Reading a nanobody interface through its mutations

The target is an AraC effector-binding domain-containing protein from a Candidatus Bathyarchaeota archaeon.

Target sequence, possibly a single domain of the protein: METAVLFDEMEPVIGQLEKVSLIGYVSTVDKSNAEEEETITSELIERLLGKWERVQGIQDDCIYMMWAWDNRIEGTDKEDMFIGFRVSDDSKAPDDMVKKTLPKGGYAVYSMNPAEIEPETWDKMYKQLFSKESGLEESAPFMLQRHVSEEQVDIYIPVKEAEEKPE

Starting nanobody, numbered sequentially along the chain: QVQLVESGGGLVQPGGRLRLSCAASGFSRSPNIMQWYRQSPGTERELVAAILLVFDVADYGDSVKGRFTISRDNAKTTVYLEMNSLKPEDTATYYCSARLGPDRYWGRGTQVTVSS

Here is the predicted structure of the unmutated complex.
């Protein structure tokens, strides 16, 4: 299906964002194993719920999930998954948590209903976003999910203008 | 204005059951995190149960695991605490709490008394 129907699937908002600081837990997840992913996700969320009062400087009640990968490792589905809260830039992580930074820069932002996300959604999103026509390329190997409610997740993908070939 | 109103407390015999309700109103949207705390005279307030609505995941204090269940209604405006196999140690004022953005809100509490 290479018709106008594909045009309707996903339309991002492209924009510049300020730095965002996050505090939470991280674990390595094998994304080819859906059972492992679900188990680890639930375990991190339960741990976060049990310890979240130790996190100071929380800025909102959204839950932030960051997926990071290593582009050097072909053929692996292992990614680092972070789950946590947005905090003040000067907040310090408790000893058993980590602090992550969403750097200032350009992002493509998709707002979706999580119930409508299918395994194929991610591949389609990335192919469309980084198509030749977009003029964009990935600026860092991560994706951030901002879980606003059960019906809304905002997906942030770091982007920059694609480098053109010399004339 | 933002309000959390607890109800459902009362006097019950050991081994009994109660269901507490927390009605949330005045929020611009449903909070993603809602909690139950309790406090007995002379003690510090302790976490009983928490629910993260966005992922439908709950956690419980060690002393109530397996006996208490936190849940919500379909409209997500009311959170419940189903309390089973009640013990005298469960006697306390039970408070609902919610966080919206950087702010934390508390209800006024409802009394639960477990006595023969």
């Amino acid at each position: 299906m290479e018709t106008a129907v594909l045009f309707d699937e996903m339309e991002p908002v492209i924009g510049q964002l300020e730095k965002v600081s996050l505090i939470g837990y991280v674990s390595t997840v094998d994304k080819s194993n859906a059972e492992e992913e679900e188990t680890i996700t639930s375990e991190l969320i339960e741990r976060l719920l049990g310890k979240w009062e130790r996190v100071q400087g929380i800025q909102d009640d959204c839950i932030y999930m960051m997926w990071a990968w290593d582009n050097r490792i072909e053929g692996t589905d292992k990614e680092d998954m972070f789950i946590g809260f947005r905090v003040s830039d000067d907040s310090k992580a408790p000893d058993d948590m980590v602090k992550k930074t969403l750097p200032k820069g350009g992002y493509a932002v998709y707002s979706m209903n999580p119930a409508e996300i299918e395994p194929e959604t991610w591949d389609k999103m990335y192919k469309q976003l980084f198509s030749k026509e977009s003029g964009l390329e990935e600026s860092a190997p991560f994706m951030l999910q901002r879980h606003v409610s059960e019906e809304q997740v905002d997906i942030y993908i770091p982007v920059k203008e694609a480098e053109e070939k010399p004339e | 204005q933002v309000q959390l109103v607890e109800s459902g407390g009362g006097l019950v015999q050991p081994g009994g059951r109660l269901r507490l309700s927390c009605a949330a109103s005045g929020f611009s949207r449903s909070p993603n995190i809602m909690q139950w705390y309790r406090q007995s005279p002379g003690t510090e307030r302790e976490l009983v149960a928490a629910i993260l609505l966005v992922f439908d995941v709950a956690d419980y204090g060690d002393s109530v695991k397996g006996r208490f269940t936190i849940s919500r209604d379909n409209a997500k405006t009311t959170v419940y605490l189903e309390m089973n196999s009640l013990k005298p140690e469960d006697t306390a004022t039970y408070y609902c709490s919610a966080r919206l953005g950087p702010d934390r809100y508390w209800g006024r509490g409802t009394q639960v008394t477990v006595s023969s």

All structures and changes in binding here are computed predictions that no measurement has confirmed.

Q: What does I33S do in the binder's CDR1?

A: Predicted affinity stays about level, so the starting design remains the incumbent. Isoleucine rests against the target's aromatic W52 and F85, while the small, polar serine keeps only W52. Binder R99 picks up target I58, and binder K76 loses its salt bridge to target E151. The F85 contact seems dispensable here.

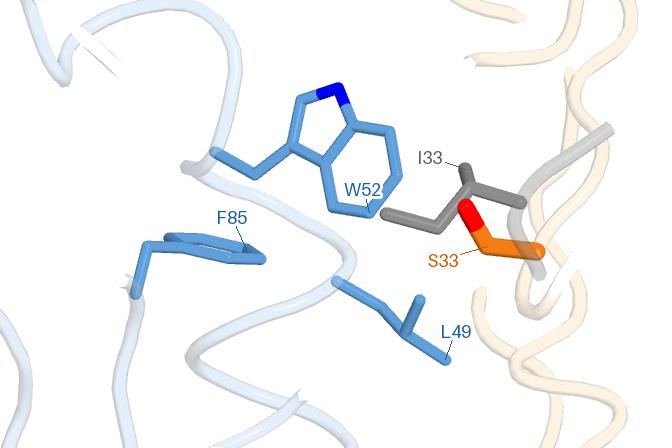
I33S beside target L49, W52 and F85, with the old side chain in gray, the new one in orange and target residues in blue. Each close-up shows one of several predicted models, with close polar atoms joined by dashes; some don't hold up in repeat predictions, and the text doesn't count them.

Q: How does the binder respond to R29K+L52Y+G101K, spread across its CDRs?

A: Predicted affinity falls, and the mutations are dropped. In the incumbent, R29 forms a salt bridge with target D61, L52 lies among the target's hydrophobic I45, L49 and I63, and G101 grazes the target loop from Q59 to D61. The mutant cannot be placed reliably, so its contacts are unknown. Tyrosine or the lysine replacing glycine might crowd the interface, but no single mutation can be blamed.

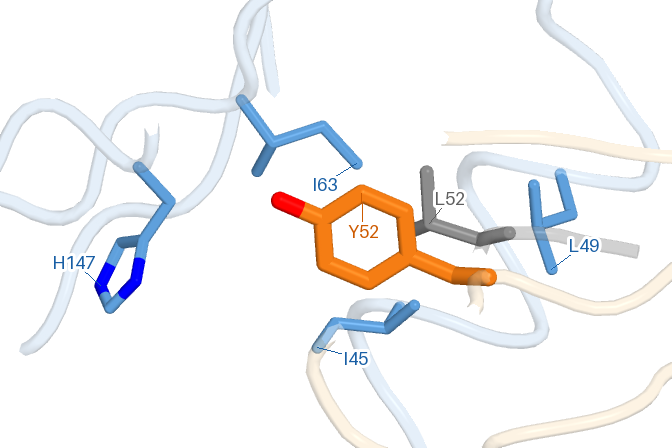
L52Y with target I45, L49, I63 and H147.

Q: What about V57S, in CDR2?

A: There is little change in predicted affinity, and the incumbent stays. Valine leans on I45 in a target helix, whereas serine only brushes I45 and L49. Binder R99 gains target F85, and binder N32 loses its hydrogen bond to the backbone of target V148. The valine's hydrophobic contact appears to contribute little.

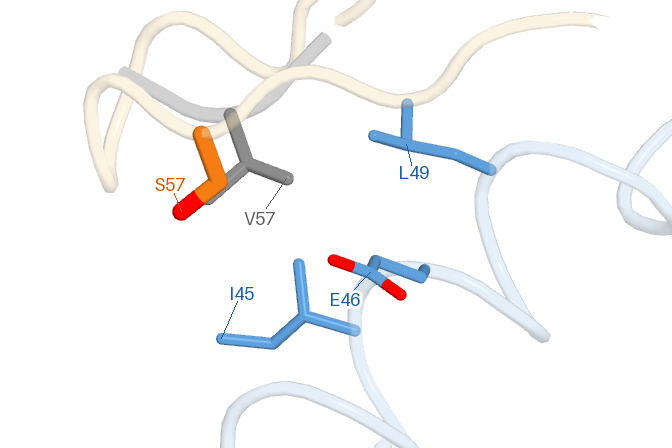
V57S near target I45, E46 and L49.

Q: What follows from R99L, in CDR3?

A: Predicted affinity rises sharply, and this design becomes the incumbent. Arginine lies against target W52 without forming a salt bridge. Leucine keeps W52 and adds contact with target D61. Binder P102 now meets target Q59 and binder R104 settles against W52, although binder K76 loses its packing with target E150. A compact hydrophobic side chain probably suits the tryptophan while avoiding the cost of partly burying an unpaired charge.

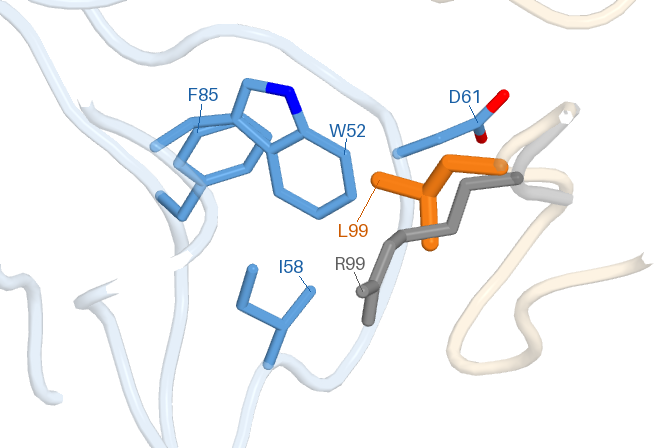
R99L among target W52, I58, D61 and F85.

Q: What does an extra carbon do in the CDR2 mutation V54L?

A: It brings a large fall in predicted affinity and is not kept. Valine touches target I63, H147 and S149, and leucine retains these while reaching E150. Elsewhere, binder I33 loses target W52, binder R104 loses its packing with target E53, and binder D59 approaches the likewise negative target E46. With these neighbours, the longer side chain may nudge the binder out of position despite its added contact.

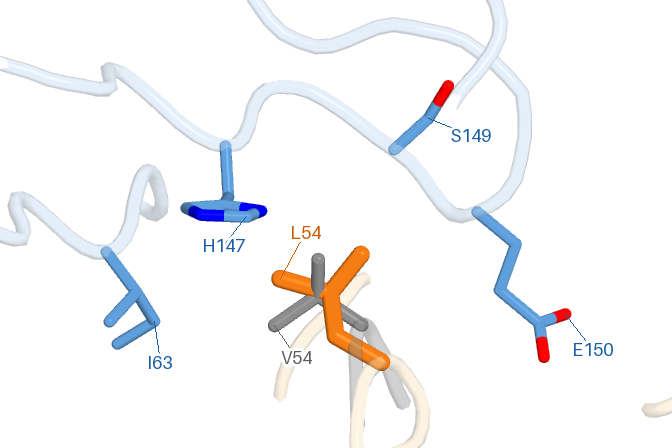
V54L with target I63, H147, S149 and E150.

Q: How does N32H, in CDR1, compare with the incumbent?

A: Predicted affinity falls steeply, so asparagine stays. Binder N32 nestles against target D61, hydrogen bonds to it through its own backbone, and also bonds to the backbones of target D61 and V148. The histidine variant yields no trustworthy arrangement. A plausible inference is that a small amide fits between these target segments and a ring does not.

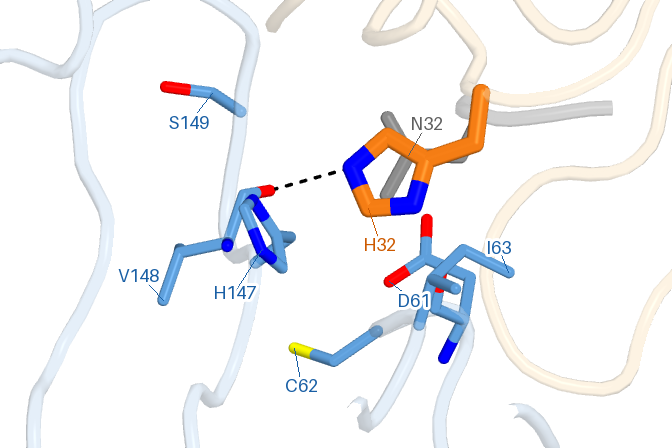
N32H beside target D61 to I63 and H147 to S149.

Q: What happens when R104Q removes a charge from CDR3?

A: Predicted affinity falls, leaving the incumbent in place. Arginine lies along target W52 and E53 and forms a salt bridge with E53. Neutral glutamine keeps only W52. Binder I33 also loses W52, binder V54 loses target I63, and binder D59 nears target E46. In this arrangement, the charge pair probably helps hold the binder against the helix.

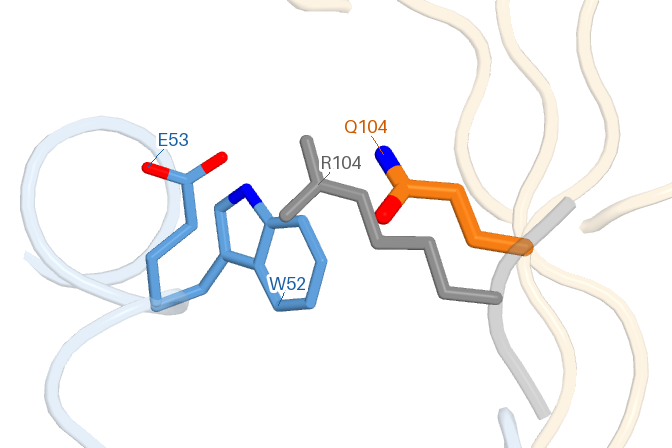
R104Q next to target W52 and E53.

Q: And R104K, at the same position?

A: Predicted affinity is essentially unchanged, and the incumbent keeps its arginine. Lysine preserves the W52 contact and the E53 salt bridge, though the packing with E53 goes, as does the backbone hydrogen bond from binder N32 to target D61. Set beside glutamine, this suggests that positive charge matters more than arginine's shape in this design.

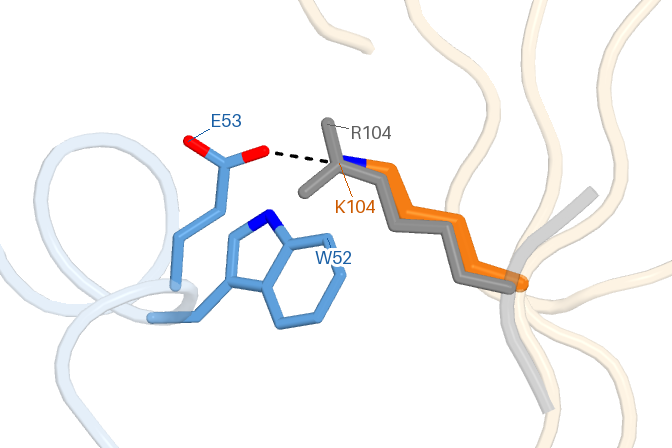
R104K next to target W52 and E53.

Q: What comes of A58G, in CDR2?

A: A fall in predicted affinity rules it out. Alanine only skims target L49, glycine skims E46 and L49, and binder K76 regains its packing with target E150. These contacts do not explain the result. Glycine's flexibility might loosen this stretch of the binder.

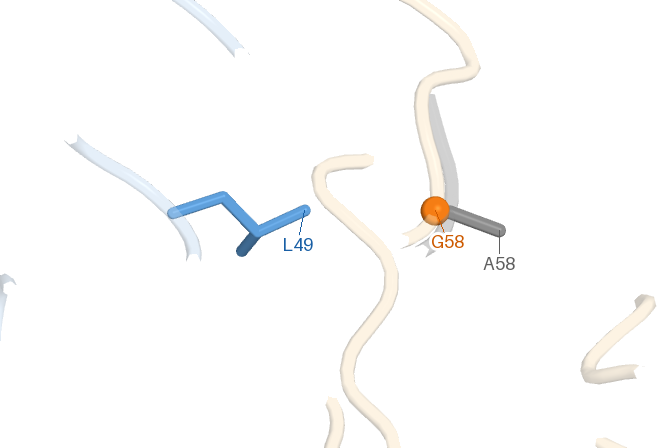
A58G near target L49.

Q: How does the nanobody fare with A50F, at the start of CDR2?

A: Predicted affinity falls a long way, and alanine is retained. Both side chains touch target L49, but with phenylalanine, binder D59 loses L49 and binder R104 loses both its packing and its salt bridge with target E53. The large ring probably acts as a wedge where a methyl group lets the helix sit close.

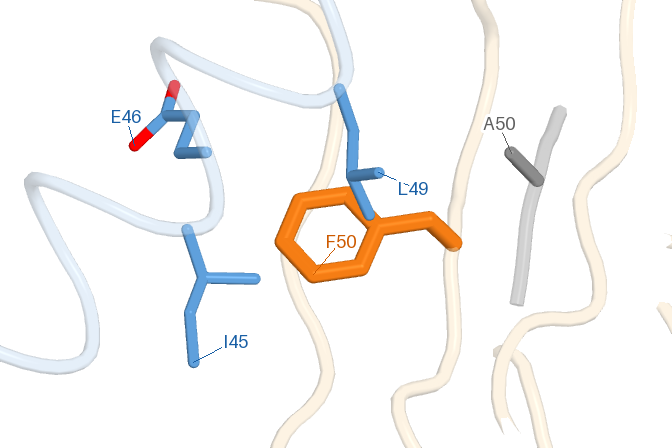
A50F facing target I45, E46 and L49.

Q: What is the effect of R29E+I33L+L99E, in CDR1 and CDR3?

A: The fall in predicted affinity is large, and none is carried forward. In the incumbent, R29 pairs with target D61, I33 touches target W52 and F85, and L99 touches W52 and D61. No dependable pose emerges for the mutant. Glutamate at 99 would put a negative charge beside a tryptophan and an aspartate, which makes it a suspect, but this trial cannot separate the mutations.

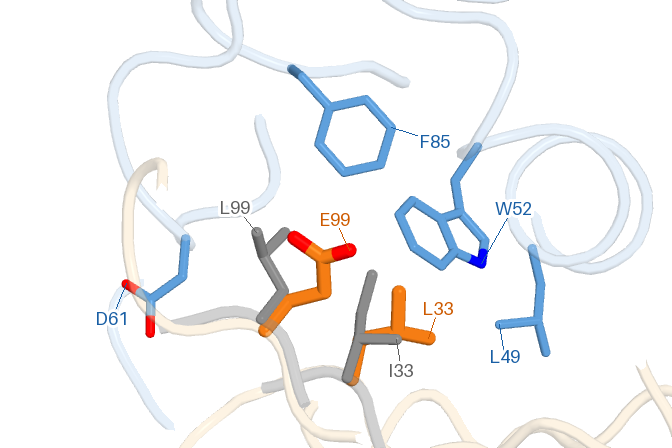
I33L and L99E with target L49, W52, D61 and F85.

Q: What do L52N+V54L+L100N do together, across CDR2 and CDR3?

A: Predicted affinity rises, and all three enter the incumbent. At binder position 52, leucine touches target L49 and I63, while asparagine touches I45 and L49. At 54, leucine gives up I63, keeps H147 and S149, and adds E150. Position 100 only grazes target D61 with either residue. Binder V57 gains target S42, and binder D59 meets E46 despite their like charges. Binder F55 loses target M65, binder P102 loses target Q59, and binder R72 loses its salt bridge to E150.

V54L alone lowered predicted affinity, so its effect depends on its company. Perhaps the smaller residue at 52 lets CDR2 accommodate it, although neither L52N nor L100N is tested separately.

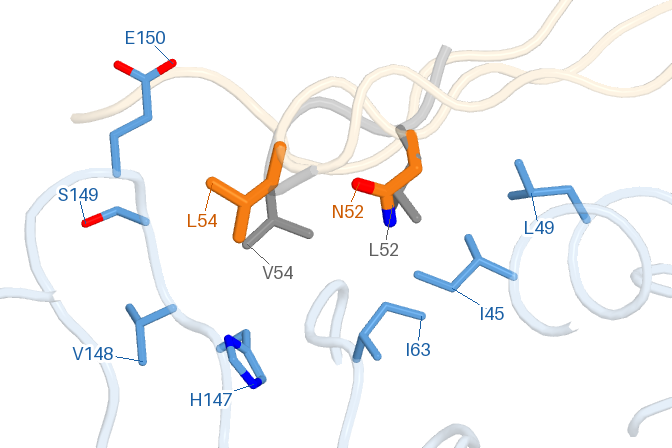
V54L and L52N with target I45, L49, I63 and H147 to E150.

Q: Where does N32Y, back in CDR1, lead?

A: Predicted affinity falls heavily, and the incumbent is unchanged. Asparagine still bonds to target D61 and the backbone of V148, whereas the tyrosine variant has no credible placement. Histidine and tyrosine can both form hydrogen bonds, so their shared result points toward size and geometry as the obstacle.

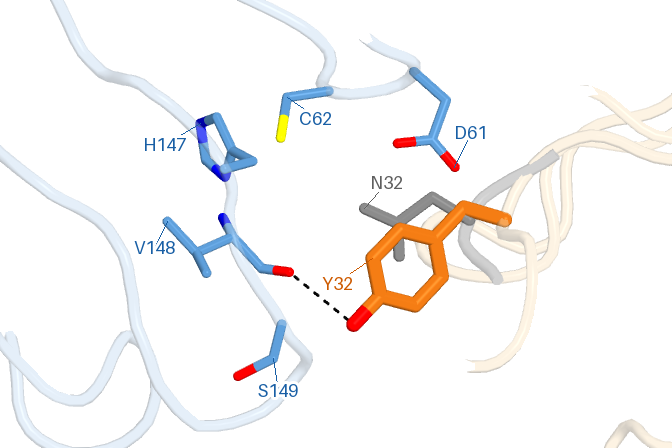
N32Y beside target D61, C62 and H147 to S149.

Q: What does the CDR1 charge reversal R29E do on its own?

A: Predicted affinity holds about steady, and arginine stays. The salt bridge with target D61 disappears, and glutamate makes only glancing contact with target V148. Meanwhile, binder I33 gains a backbone hydrogen bond to D61, and binder P102 recovers target Q59. The bridge seems dispensable or readily compensated. This shifts suspicion for the earlier R29E+I33L+L99E result toward the other mutations, though the background differs.

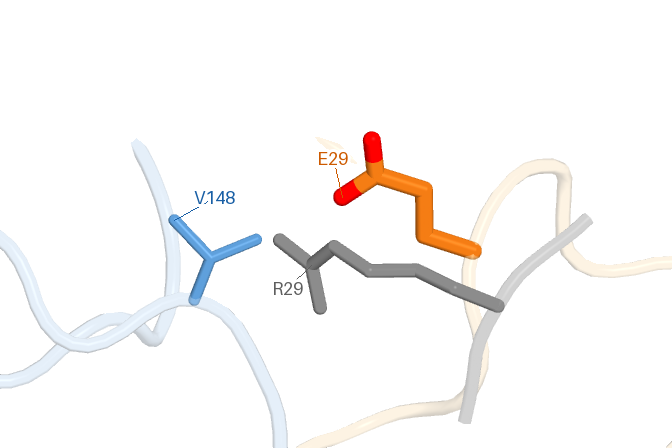
R29E near target V148, with the old binder laid onto the new pose.

Q: What does R104Q do in the CDR3 of the present incumbent?

A: This time predicted affinity rises, and the mutation is kept. Arginine has by now lost its salt bridge with target E53 and only brushes W52, as glutamine also does. Removing a charge that no longer has a partner may be favorable. Binder I33 gains the backbone bond to target D61 and binder P102 regains target Q59, while binder D59 loses target G50. The same gains accompanied R29E without a benefit, so contacts alone do not settle the cause.

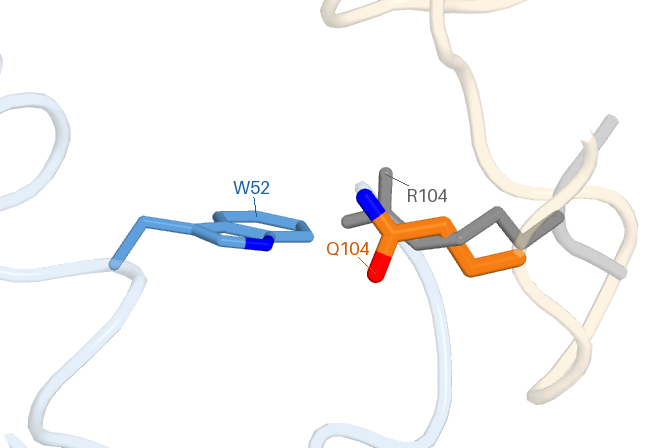
R104Q near target W52.

The best design overall carries L52N+V54L+R99L+L100N+R104Q. Its predicted affinity is far above that of the start, and its interface is modelled with confidence.

Final sequence: QVQLVESGGGLVQPGGRLRLSCAASGFSRSPNIMQWYRQSPGTERELVAAINLLFDVADYGDSVKGRFTISRDNAKTTVYLEMNSLKPEDTATYYCSALNGPDQYWGRGTQVTVSS

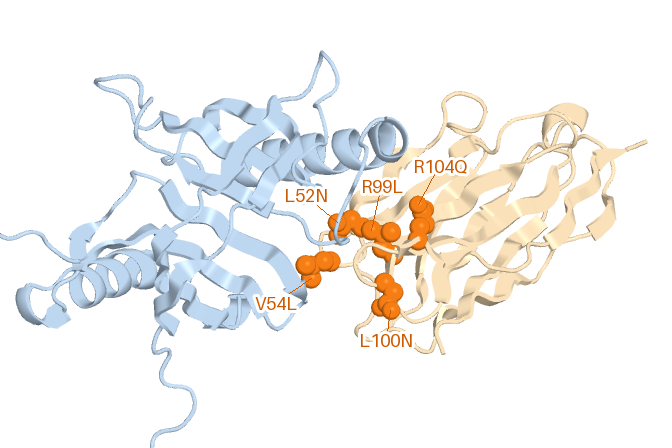
The whole final complex, with the target in pale blue, the binder in pale orange and side chains that differ from the start as orange spheres.

What does this target want from a binder? The predictions favor hydrophobic cover around target W52, with leucine at binder position 99, the clearest single gain, alongside I33. They favor a small amide at binder position 32, bonding to target D61 and the V148 backbone, and alanine at binder position 50, against target L49. CDR2 covers target I45, L49, I63 and H147 to E150, with F55 as an aromatic contact that is never varied, and with leucine at 54 favored only in the company of N52 and N100. Binder Y37 hydrogen bonds to target E53 and binder K76 pairs with target E150, though neither is tested.

Positive charge at binder position 104 is favored while it reaches target E53, and glutamine is favored once it does not. Binder positions 29, 33 and 57 tolerate the single substitutions tried. The predictions argue against rings at 32 or 50, glycine at 58, and enlarging 54 in isolation.